Student: The target is Bgt-50243 from Blumeria graminis: MNRNFSFECPTGNEFTKAELLQKVLFAKQFIRPDKPDKQYPDRFVHFGYDIPGELWYYPMAEGPGPHDFVIFNINNRIVGVNSRVLSRPGDDIILPCKFTYVNW

The starting antibody Fv, numbered sequentially along its heavy (H:) and light (L:) chains, is: VH: QVQLVQSGAEVRKPGASVKVSCKASGDTFRDNIISWVRQAPGQGLEWMGGILPIEQTTNYAQAFQGRVTITANESTSTAYMELSSLRSEDTAIYYCARHLAHRKRFTYWGAGTLVTVSS VL: DIQMTQSPSTLSASIGDRVTITCRASEGVDDYLAWYQQKPGKAPKLLIYKVKFLHSGAPSRFSGSGSGTDFTLTISSLQPDDFATYYCQQTENKPYTFGGGTKLEIK

Modelled complex:
């Protein structure tokens, strides 16, 4: 669907379609045949998604401990946004952000 | 940093109209909602309605439907609220407040505009 | 329209007290609940959004909790700057209604 949407994250952050696409377009410039592994954007390994093809993820904010990540494919499709949150010292969990359509 | 600058205090007679302005700076005007909230003396806050400038779409609280008109001018980054058929109970401070279209909380507020309706 | 009921309407407390203010919605508002502080002659200021997230610049002694219809604002140790009126607001459905306010006064 081409409607405006947003993601609302357990971190308290919220991201519009435009903010996510801007980040995806920036991140895609680093997807090259010689890209080093374990650098952002990184490959998102998953099972059970119905979107074919390779998925990538990129942090929405720079600096220490990025907490929200956009998940996308090479065709600029936003698959989701995930948050890494601290459940206890030294142990993080990954939670999905809530998808909503912008309704004014 | 977002700022909202409102027009000055107004005095009106019952039956007249008043138009209050709210000039926004520091963010993308067209992509963000300006809402209007009023507060009668000694009373709480009451949401009146708002506008999304890029679409020029408005939403009004039912209590004000038919009396309030909210508009926005993108070239001046200014929103307007016009209230018609004024009554003494419309005496209040009128605030503009700004929120991102998807972030449902009023992060930025103008200082308010006192509108006094008296015979 | 979703009615927001705050209690108490007025609260007297001393510096250092733990203060609790409640807000009840007539229908579920999910987590679209914010808290504002207002001092006389000034516009409201956002304190807490989405029930529990502290707005940038708000003091850490403020916290929020609740879900669905029942919500609480807590001040862990009351300071002189905290004497004000507090409002909850739901933004689940238009009109975006506010609670009636809680005036926090010095004892």
């Amino acid at each position: 669907m081409n409607r405006n949407f947003s993601f609302e994250c357990p971190t308290g952050n919220e991201f519009t379609k435009a903010e996510l696409l801007q980040k995806v377009l920036f991140a895609k410039q680093f997807i090259r045949p010689d890209k080093p592994d374990k650098q952002y954007p990184d490959r998102f390994v998953h099972f059970g998604y119905d979107i074919p093809g390779e998925l990538w993820y990129y942090p929405m904010a720079e600096g220490p401990g990025p907490h929200d990540f956009v998940i996308f494919n090479i065709n600029n499709r936003i698959v989701g946004v995930n948050s890494r949150v601290l459940s206890r010292p030294g142990d993080d969990i990954i939670l999905p952000c809530k998808f909503t359509y912008v309704n004014w | 940093q977002v700022q909202l600058v409102q027009s000055g205090a107004e005095v009106r007679k019952p039956g007249a109209s008043v138009k209050v302005s709210c000039k926004a700076s520091g963010d993308t005007f067209r992509d963000n909602i300006i809402s209007w909230v009023r507060q009668a003396p000694g009373q709480g806050l009451e949401w009146m309605g708002g506008i999304l400038p890029i679409e020029q779409t408005t939403n009004y609280a039912q209590a004000f439907q038919g009396r309030v008109t909210i508009t926005a001018n993108e070239s001046t980054s200014t929103a307007y609220m016009e209230l018609s058929s004024l009554r003494s109970e419309d005496t209040a401070i009128y605030y503009c407040a700004r929120h991102l279209a998807h972030r449902k909380r009023f992060t930025y507020w103008g200082a308010g505009t006192l509108v006094t309706v008296s015979s | 329209d979703i009615q927001m009921t705050q209690s108490p309407s007025t609260l007297s407390a001393s510096i250092g007290d733990r203060v609790t203010i409640t807000c009840r919605a007539s229908e579920g508002v999910d987590d679209y609940l914010a808290w504002y502080q207002q001092k006389p002659g000034k516009a409201p200021k956002l304190l807490i959004y989405k029930v529990k997230f502290l707005h940038s610049g708000a003091p850490s002694r403020f916290s929020g909790s609740g879900s669905g219809t029942d919500f609480t604002l807590t001040i862990s140790s009351l300071q002189p700057d905290d004497f004000a009126t507090y409002y909850c607001q739901q933004t689940e459905n238009k009109p975006y209604t506010f609670g009636g306010g809680t005036k926090l006064e010095i004892k």

Tutor: All structures and binding changes here are computational predictions, unconfirmed by measurement.

Student: What happens with H:Ile51 to Leu in CDR-H2 and L:Lys94 to Asp in CDR-L3?

Tutor: Predicted binding is far weaker. Originally, L:Lys94 hydrogen-bonds to the backbone of target Asn103 and rests against target Trp104, which H:Ile51 only grazes. A short, acidic Asp may fail to replace lysine's reach, but the mutant has no reliable bound model and neither mutation is isolated. The starting design stays.

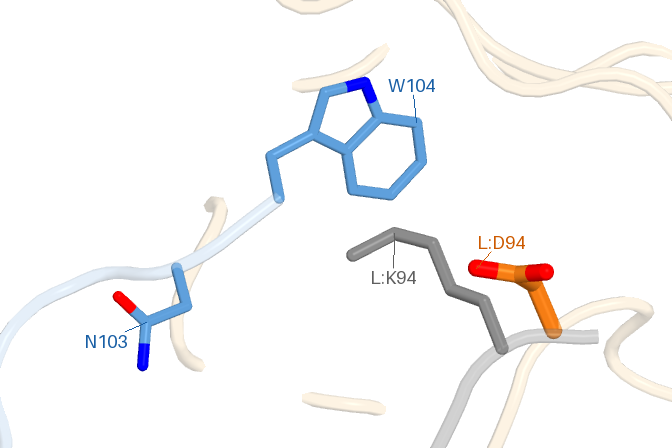
L:Lys94 to Asp, with the old side chain gray, the new one orange, and target Asn103 and Trp104 blue. Each close-up shows one of several predicted models, with close polar atoms joined by dashes; a bond that most other predictions lack is treated as absent in the text.

Student: And H:Leu52 to Arg, in CDR-H2?

Tutor: It outperforms the start in silico and becomes the best design so far. Both side chains lie against target Trp104, while H:Arg103 loses a salt bridge to target Glu19. Arginine's flat, charged tip may suit the aromatic ring, though the contacts show no clear gain.

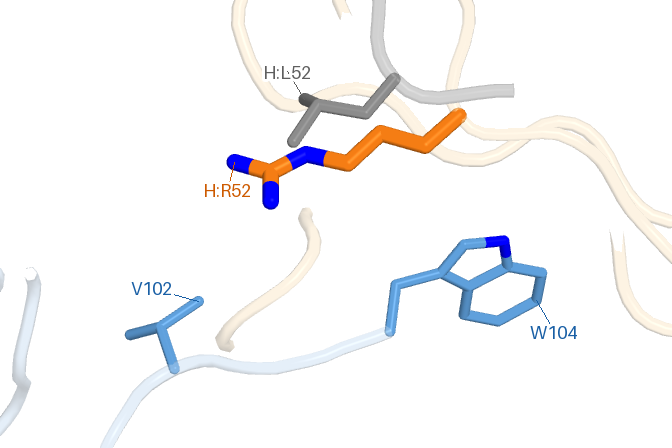
H:Leu52 to Arg beside target Val102 and Trp104.

Student: What about H:Ala101 to Val in CDR-H3 with L:Lys50 to Ile in CDR-L2?

Tutor: The pair underperforms badly in silico and is dropped. H:Ala101 only brushes target Val102, whereas L:Lys50 forms a salt bridge with target Glu8. Isoleucine cannot pair with that acid, a plausible cause, although valine may contribute and no dependable complex emerges.

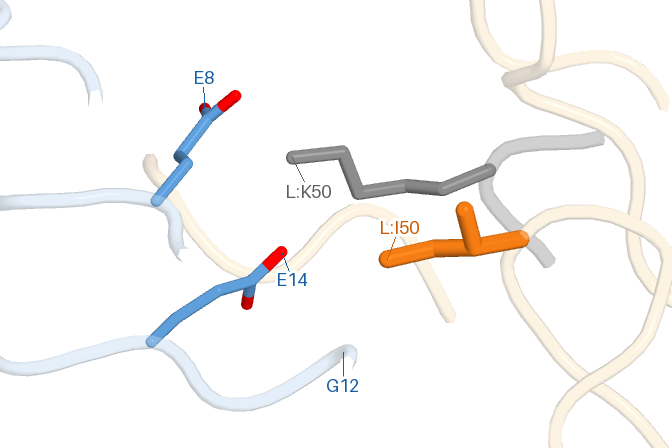
L:Lys50 to Ile with target Glu8, Gly12 and Glu14.

Student: How about H:Thr57 to Ser in CDR-H2, with L:Thr91 to Ser and L:Tyr96 to Trp in CDR-L3?

Tutor: Predicted binding is stronger, and all three carry forward. H:Ser57 keeps the hydrogen bond from its own backbone to target Trp104. L:91 makes no lasting contact either way, and L:Trp96 gives up the tyrosine's contact with target Trp104. The contacts leave this gain unexplained.

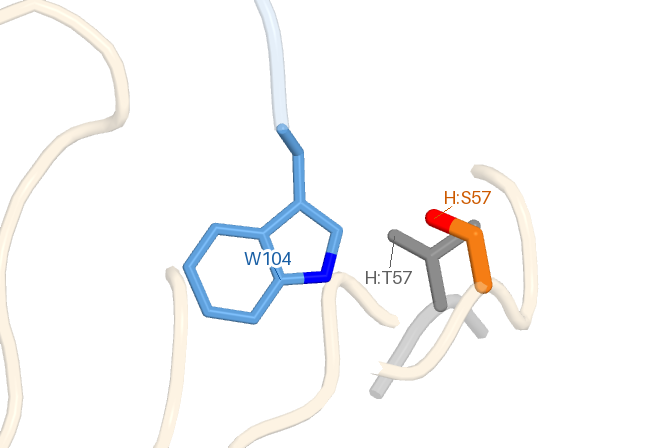
H:Thr57 to Ser beside target Trp104.

Student: What comes of H:Asn59 to Thr in CDR-H2, L:Tyr32 to Thr in CDR-L1 and framework L:Tyr49 to Gly?

Tutor: Much weaker predicted binding, so none is kept. H:Asn59 originally touches target Trp104, L:Tyr32 hydrogen-bonds to target Glu8 and Lys98, and L:Tyr49 bonds to the backbone of target Gly12. The mutant cannot be placed confidently, but Thr and Gly probably cannot span the gaps those tyrosines fill.

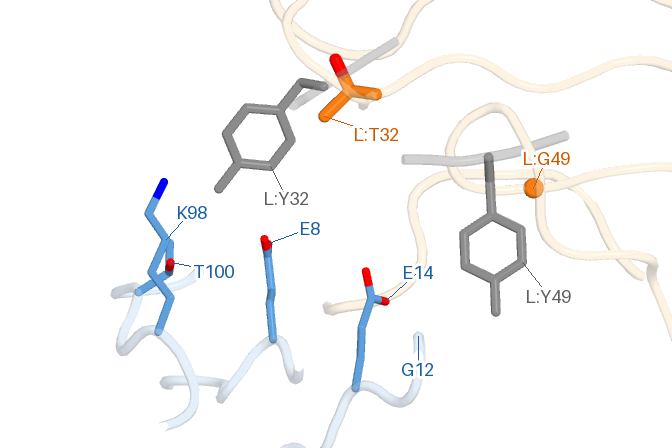
L:Tyr32 to Thr and L:Tyr49 to Gly with target Glu8, Gly12 and Lys98.

Student: Suppose we combine H:Ile33 to Val in CDR-H1 with H:Arg52 to Leu?

Tutor: Predicted binding is about the same, and the best design so far stands. Both positions still contact target Trp104. H:Ser57 loses its backbone bond, while H:Asn59 and L:Lys94 gain bonds to that tryptophan's backbone, and L:Lys94 to target Asn103. These may compensate, so arginine seems dispensable in this setting.

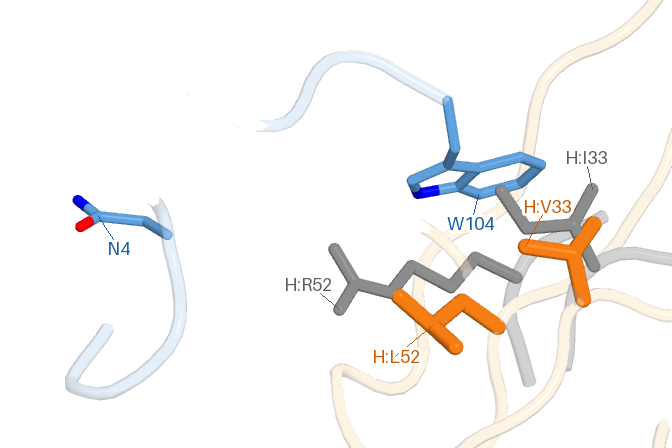
H:Arg52 to Leu and H:Ile33 to Val near target Asn4 and Trp104.

Student: And H:Ile33 to Thr with H:Ser57 to Asn?

Tutor: That underperforms in silico and is set aside. H:Thr33 still meets target Trp104, H:Asn57 adds packing and a hydrogen bond to it, and H:His99 and L:Trp96 also settle against it. The added contacts do not explain the decline; perhaps polar threonine suits the ring less than Ile or Val.

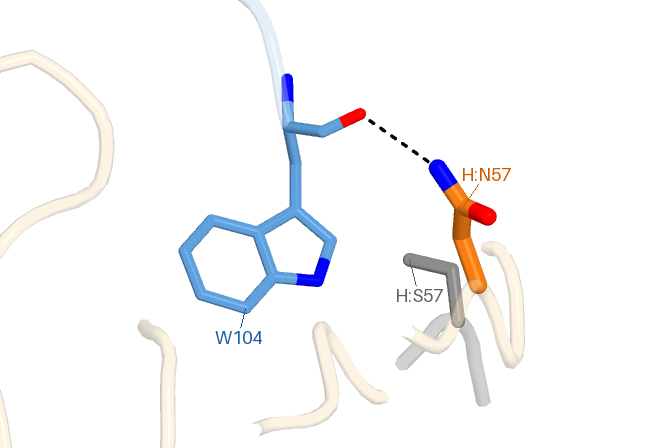
H:Ser57 to Asn beside target Trp104.

Student: What about L:Tyr32 to Gln with L:Phe53 to His, in CDR-L1 and CDR-L2?

Tutor: Predicted binding is far weaker, and both are discarded. L:Tyr32 lies against target Glu8 and bonds to it and Lys98, while L:Phe53 covers target Pro10, Thr11 and Gly12. Smaller, more polar replacements may fit both patches poorly, though there is no trustworthy structure to check.

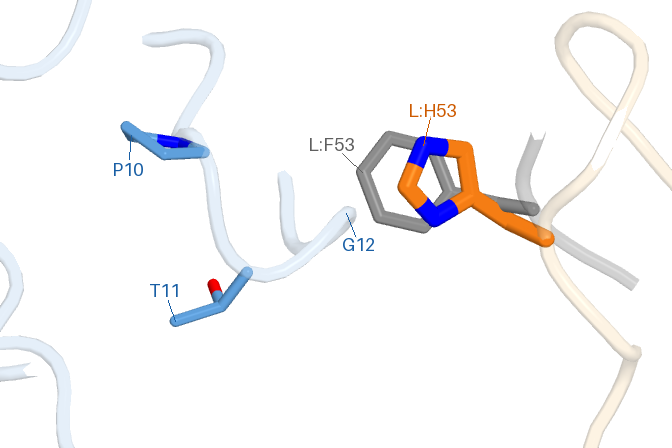
L:Phe53 to His with target Pro10, Thr11 and Gly12.

Student: And L:Phe53 to Leu alone?

Tutor: It underperforms by a wide margin in silico, so Phe stays. This single mutation is enough to leave no credible bound arrangement. Leucine is hydrophobic too, which suggests that target Pro10, Thr11 and Gly12 favor phenylalanine's particular shape, a flat ring able to lie along exposed backbone.

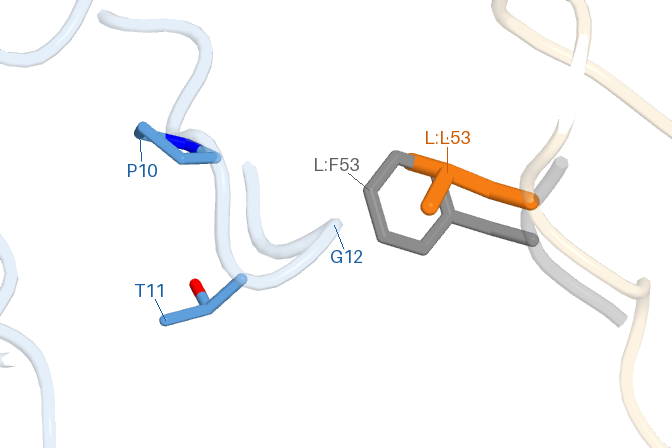
L:Phe53 to Leu with target Pro10, Thr11 and Gly12.

Student: What happens with H:Phe29 to Leu in CDR-H1 and H:Thr107 to Glu in CDR-H3?

Tutor: Predicted binding is stronger, making this the best design so far. Neither position holds a target contact, before or after. Elsewhere, H:Arg30 gains a salt bridge to target Glu19, and target Trp104 gains packing from framework H:Trp47 and a bond from the H:Gly50 backbone, losing the one from H:Ser57. H:Arg103 loses its bridge to target Glu14. The effect seems indirect, perhaps through shifted loops, and neither mutation earns sole credit.

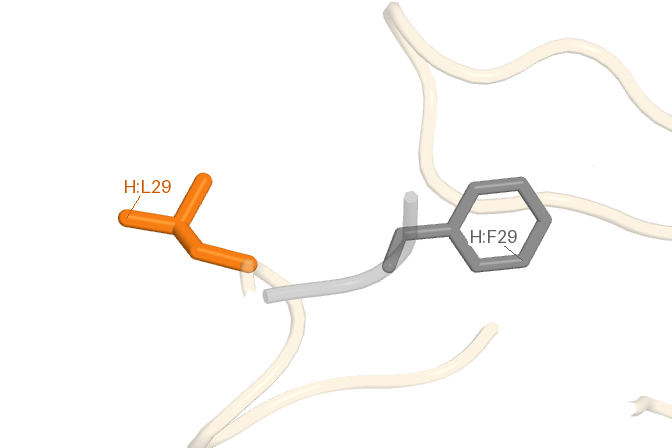
H:Phe29 to Leu, with the old binder overlaid on the new pose and no target residue near enough to draw.

Student: How about H:Asp31 to Tyr in CDR-H1, L:Tyr32 to Gln and L:Lys94 to Arg?

Tutor: This round gives far weaker predicted binding and is not kept. Beforehand, H:Asp31 skims target Asn4 and L:Lys94 leans on target Trp104. Disturbing the L:Tyr32 bonds to target Glu8 and Lys98 is again a suspect, but the new complex is too uncertain to assign blame.

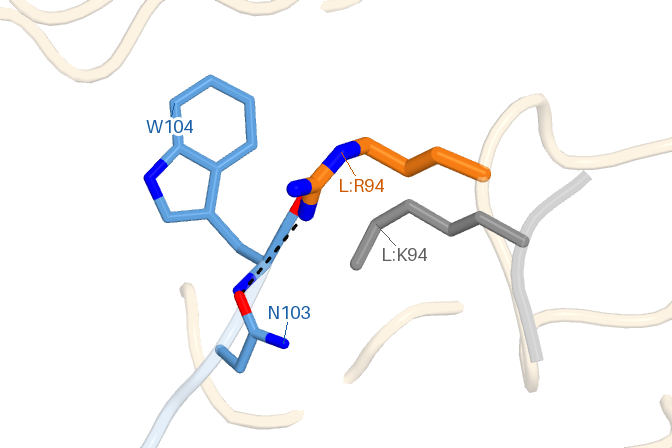
L:Lys94 to Arg near target Asn103 and Trp104.

Student: And H:Gly50 to Ser with H:Arg52 to Gly, both in CDR-H2?

Tutor: They underperform in silico and are dropped. The H:Gly50 backbone bond to target Trp104 goes, as do arginine's packing there and its bond to the target Val102 backbone. H:Trp47, H:Asn59 and L:Trp96 also stop packing against the tryptophan. Its pocket appears to loosen, despite new contacts from H:Ala101 and L:Lys94.

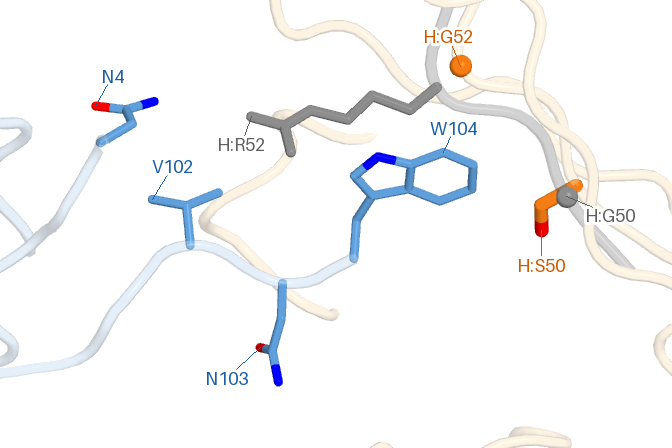
H:Arg52 to Gly and H:Gly50 to Ser with target Val102, Asn103 and Trp104.

Student: What does L:Lys94 to Glu do alone?

Tutor: Predicted binding is weaker, so Lys remains. Glutamate trades packing against target Trp104 for a hydrogen bond. H:Arg52 gains a bond to that residue's backbone and H:Arg103 regains target Glu14, but H:Trp47 and H:Gly50 lose their hold on the tryptophan, and H:Arg30 its salt bridge. Lysine may help seat the ring.

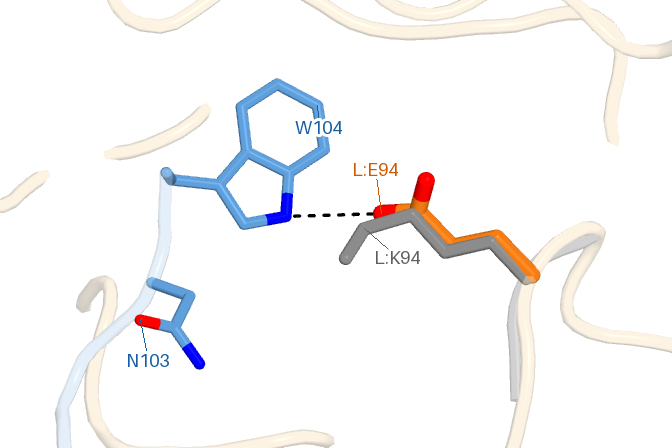
L:Lys94 to Glu near target Asn103 and Trp104.

Student: What about H:Ile33 to Met, H:His99 to Ile in CDR-H3, and L:Lys50 to Asn?

Tutor: In silico the trio underperforms heavily and is rejected. Before mutation, H:Ile33 presses on target Trp104 and H:His99 hardly reaches it; afterwards, no reliable complex is found. Neutral Asn, like Ile earlier, cannot keep the L:Lys50 salt bridge to target Glu8, suggesting that the charge matters, though neither round isolates it.

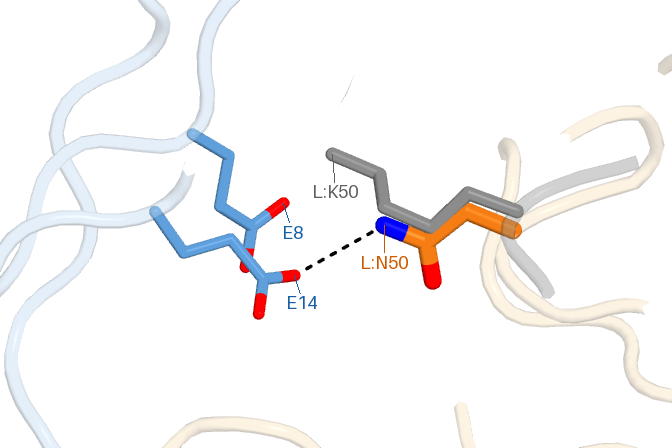
L:Lys50 to Asn with target Glu8 and Glu14.

Student: And H:Asn32 to Ser and H:Ile33 to Val in CDR-H1, plus H:Ala101 to Tyr?

Tutor: Weaker predicted binding leaves the best design so far unchanged. H:32 still lacks a stable contact, and H:Val33 still meets target Trp104. H:Tyr101 now touches target Asn4 and Val102, bonding to the former, while H:Ser57 and L:Lys94 gain bonds to the tryptophan. However, the H:Arg30, H:Trp47 and H:Gly50 contacts vanish, perhaps because the bulky tyrosine displaces the target.

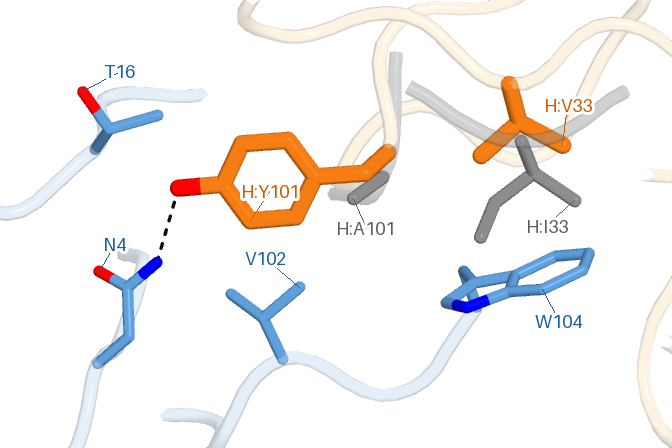
H:Ala101 to Tyr and H:Ile33 to Val with target Asn4, Val102 and Trp104.

Student: What comes of H:Arg105 to Tyr in CDR-H3, L:Phe53 to Tyr and L:Trp96 to Asp?

Tutor: Predicted binding is much weaker, and none carries forward. The mutations remove the charge paired with target Glu14, add a hydroxyl to the ring covering target Pro10 through Gly12, and replace an aromatic neighbor of target Trp104 with an acid. Any could hurt, and no convincing model distinguishes them.

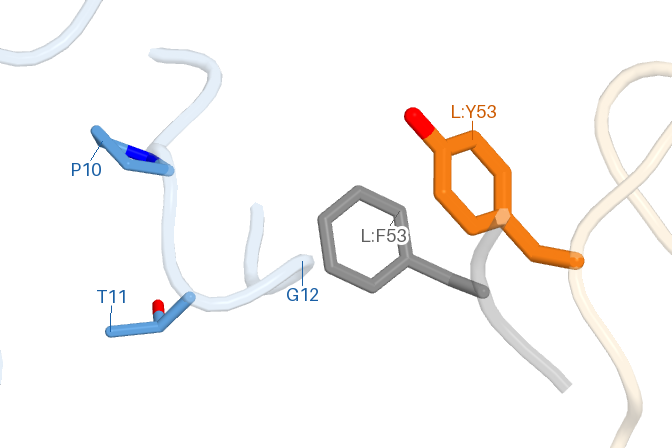
L:Phe53 to Tyr with target Pro10, Thr11 and Gly12.

Student: How about H:Ile33 to Tyr, L:Tyr32 to Met and L:Trp96 to Tyr?

Tutor: They greatly underperform in silico and are not adopted. H:Ile33 and L:Trp96 both flank target Trp104, which a larger residue at H:33 might crowd. Methionine lacks tyrosine's hydroxyl for bonding to target Glu8 and Lys98. Both explanations are tentative, as the binding geometry is unresolved.

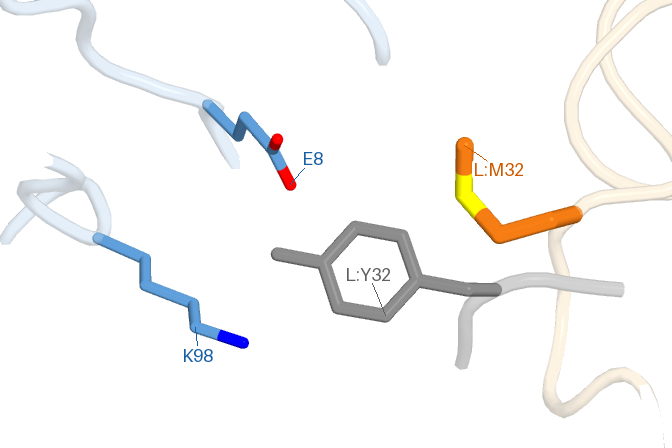
L:Tyr32 to Met with target Glu8 and Lys98.

Student: Which design is best overall?

Tutor: The one carrying H:Phe29 to Leu, H:Leu52 to Arg, H:Thr57 to Ser, H:Thr107 to Glu, L:Thr91 to Ser and L:Tyr96 to Trp. Its predicted binding is far stronger than the start's, with moderate confidence in the modelled interface.

Its sequence is: VH: QVQLVQSGAEVRKPGASVKVSCKASGDTLRDNIISWVRQAPGQGLEWMGGIRPIEQSTNYAQAFQGRVTITANESTSTAYMELSSLRSEDTAIYYCARHLAHRKRFEYWGAGTLVTVSS VL: DIQMTQSPSTLSASIGDRVTITCRASEGVDDYLAWYQQKPGKAPKLLIYKVKFLHSGAPSRFSGSGSGTDFTLTISSLQPDDFATYYCQQSENKPWTFGGGTKLEIK

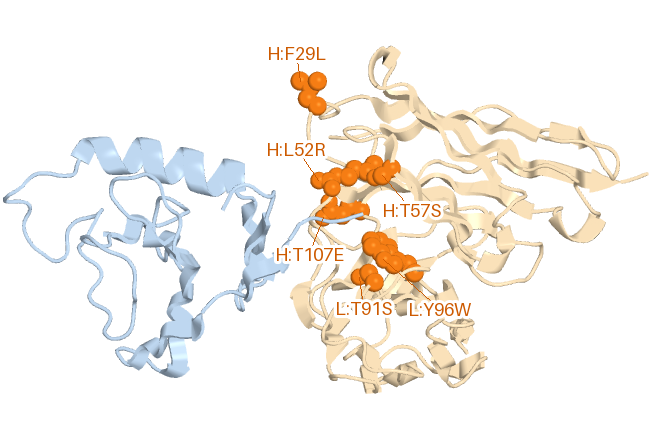
The whole final complex, with the target pale blue, the binder pale orange and side chains that differ from the start as orange spheres.

Student: So what does this target want from a binder?

Tutor: The predictions favor a snug pocket around target Trp104: aliphatic H:Ile33, aromatic H:Trp47 and L:Trp96, tiny H:Gly50, polar H:Asn59, Arg or possibly Leu at H:52, and the long side chain of L:Lys94. They also favor L:Phe53 over target Pro10 through Gly12, with hydrogen-bonding tyrosines at L:32 for target Glu8 and Lys98 and at L:49 for target Gly12. Opposite charges complete the interface: L:Lys50, H:Arg105, H:Arg30 and L:Asp30 meet target Glu8, Glu14, Glu19 and Lys98, respectively.

Single mutations argue most directly against Leu at L:53 and Glu at L:94. Combined mutations also caution against replacing L:Tyr32, neutralizing L:Lys50, enlarging H:Ala101, or accepting extra hydrogen bonds at the expense of packing around target Trp104.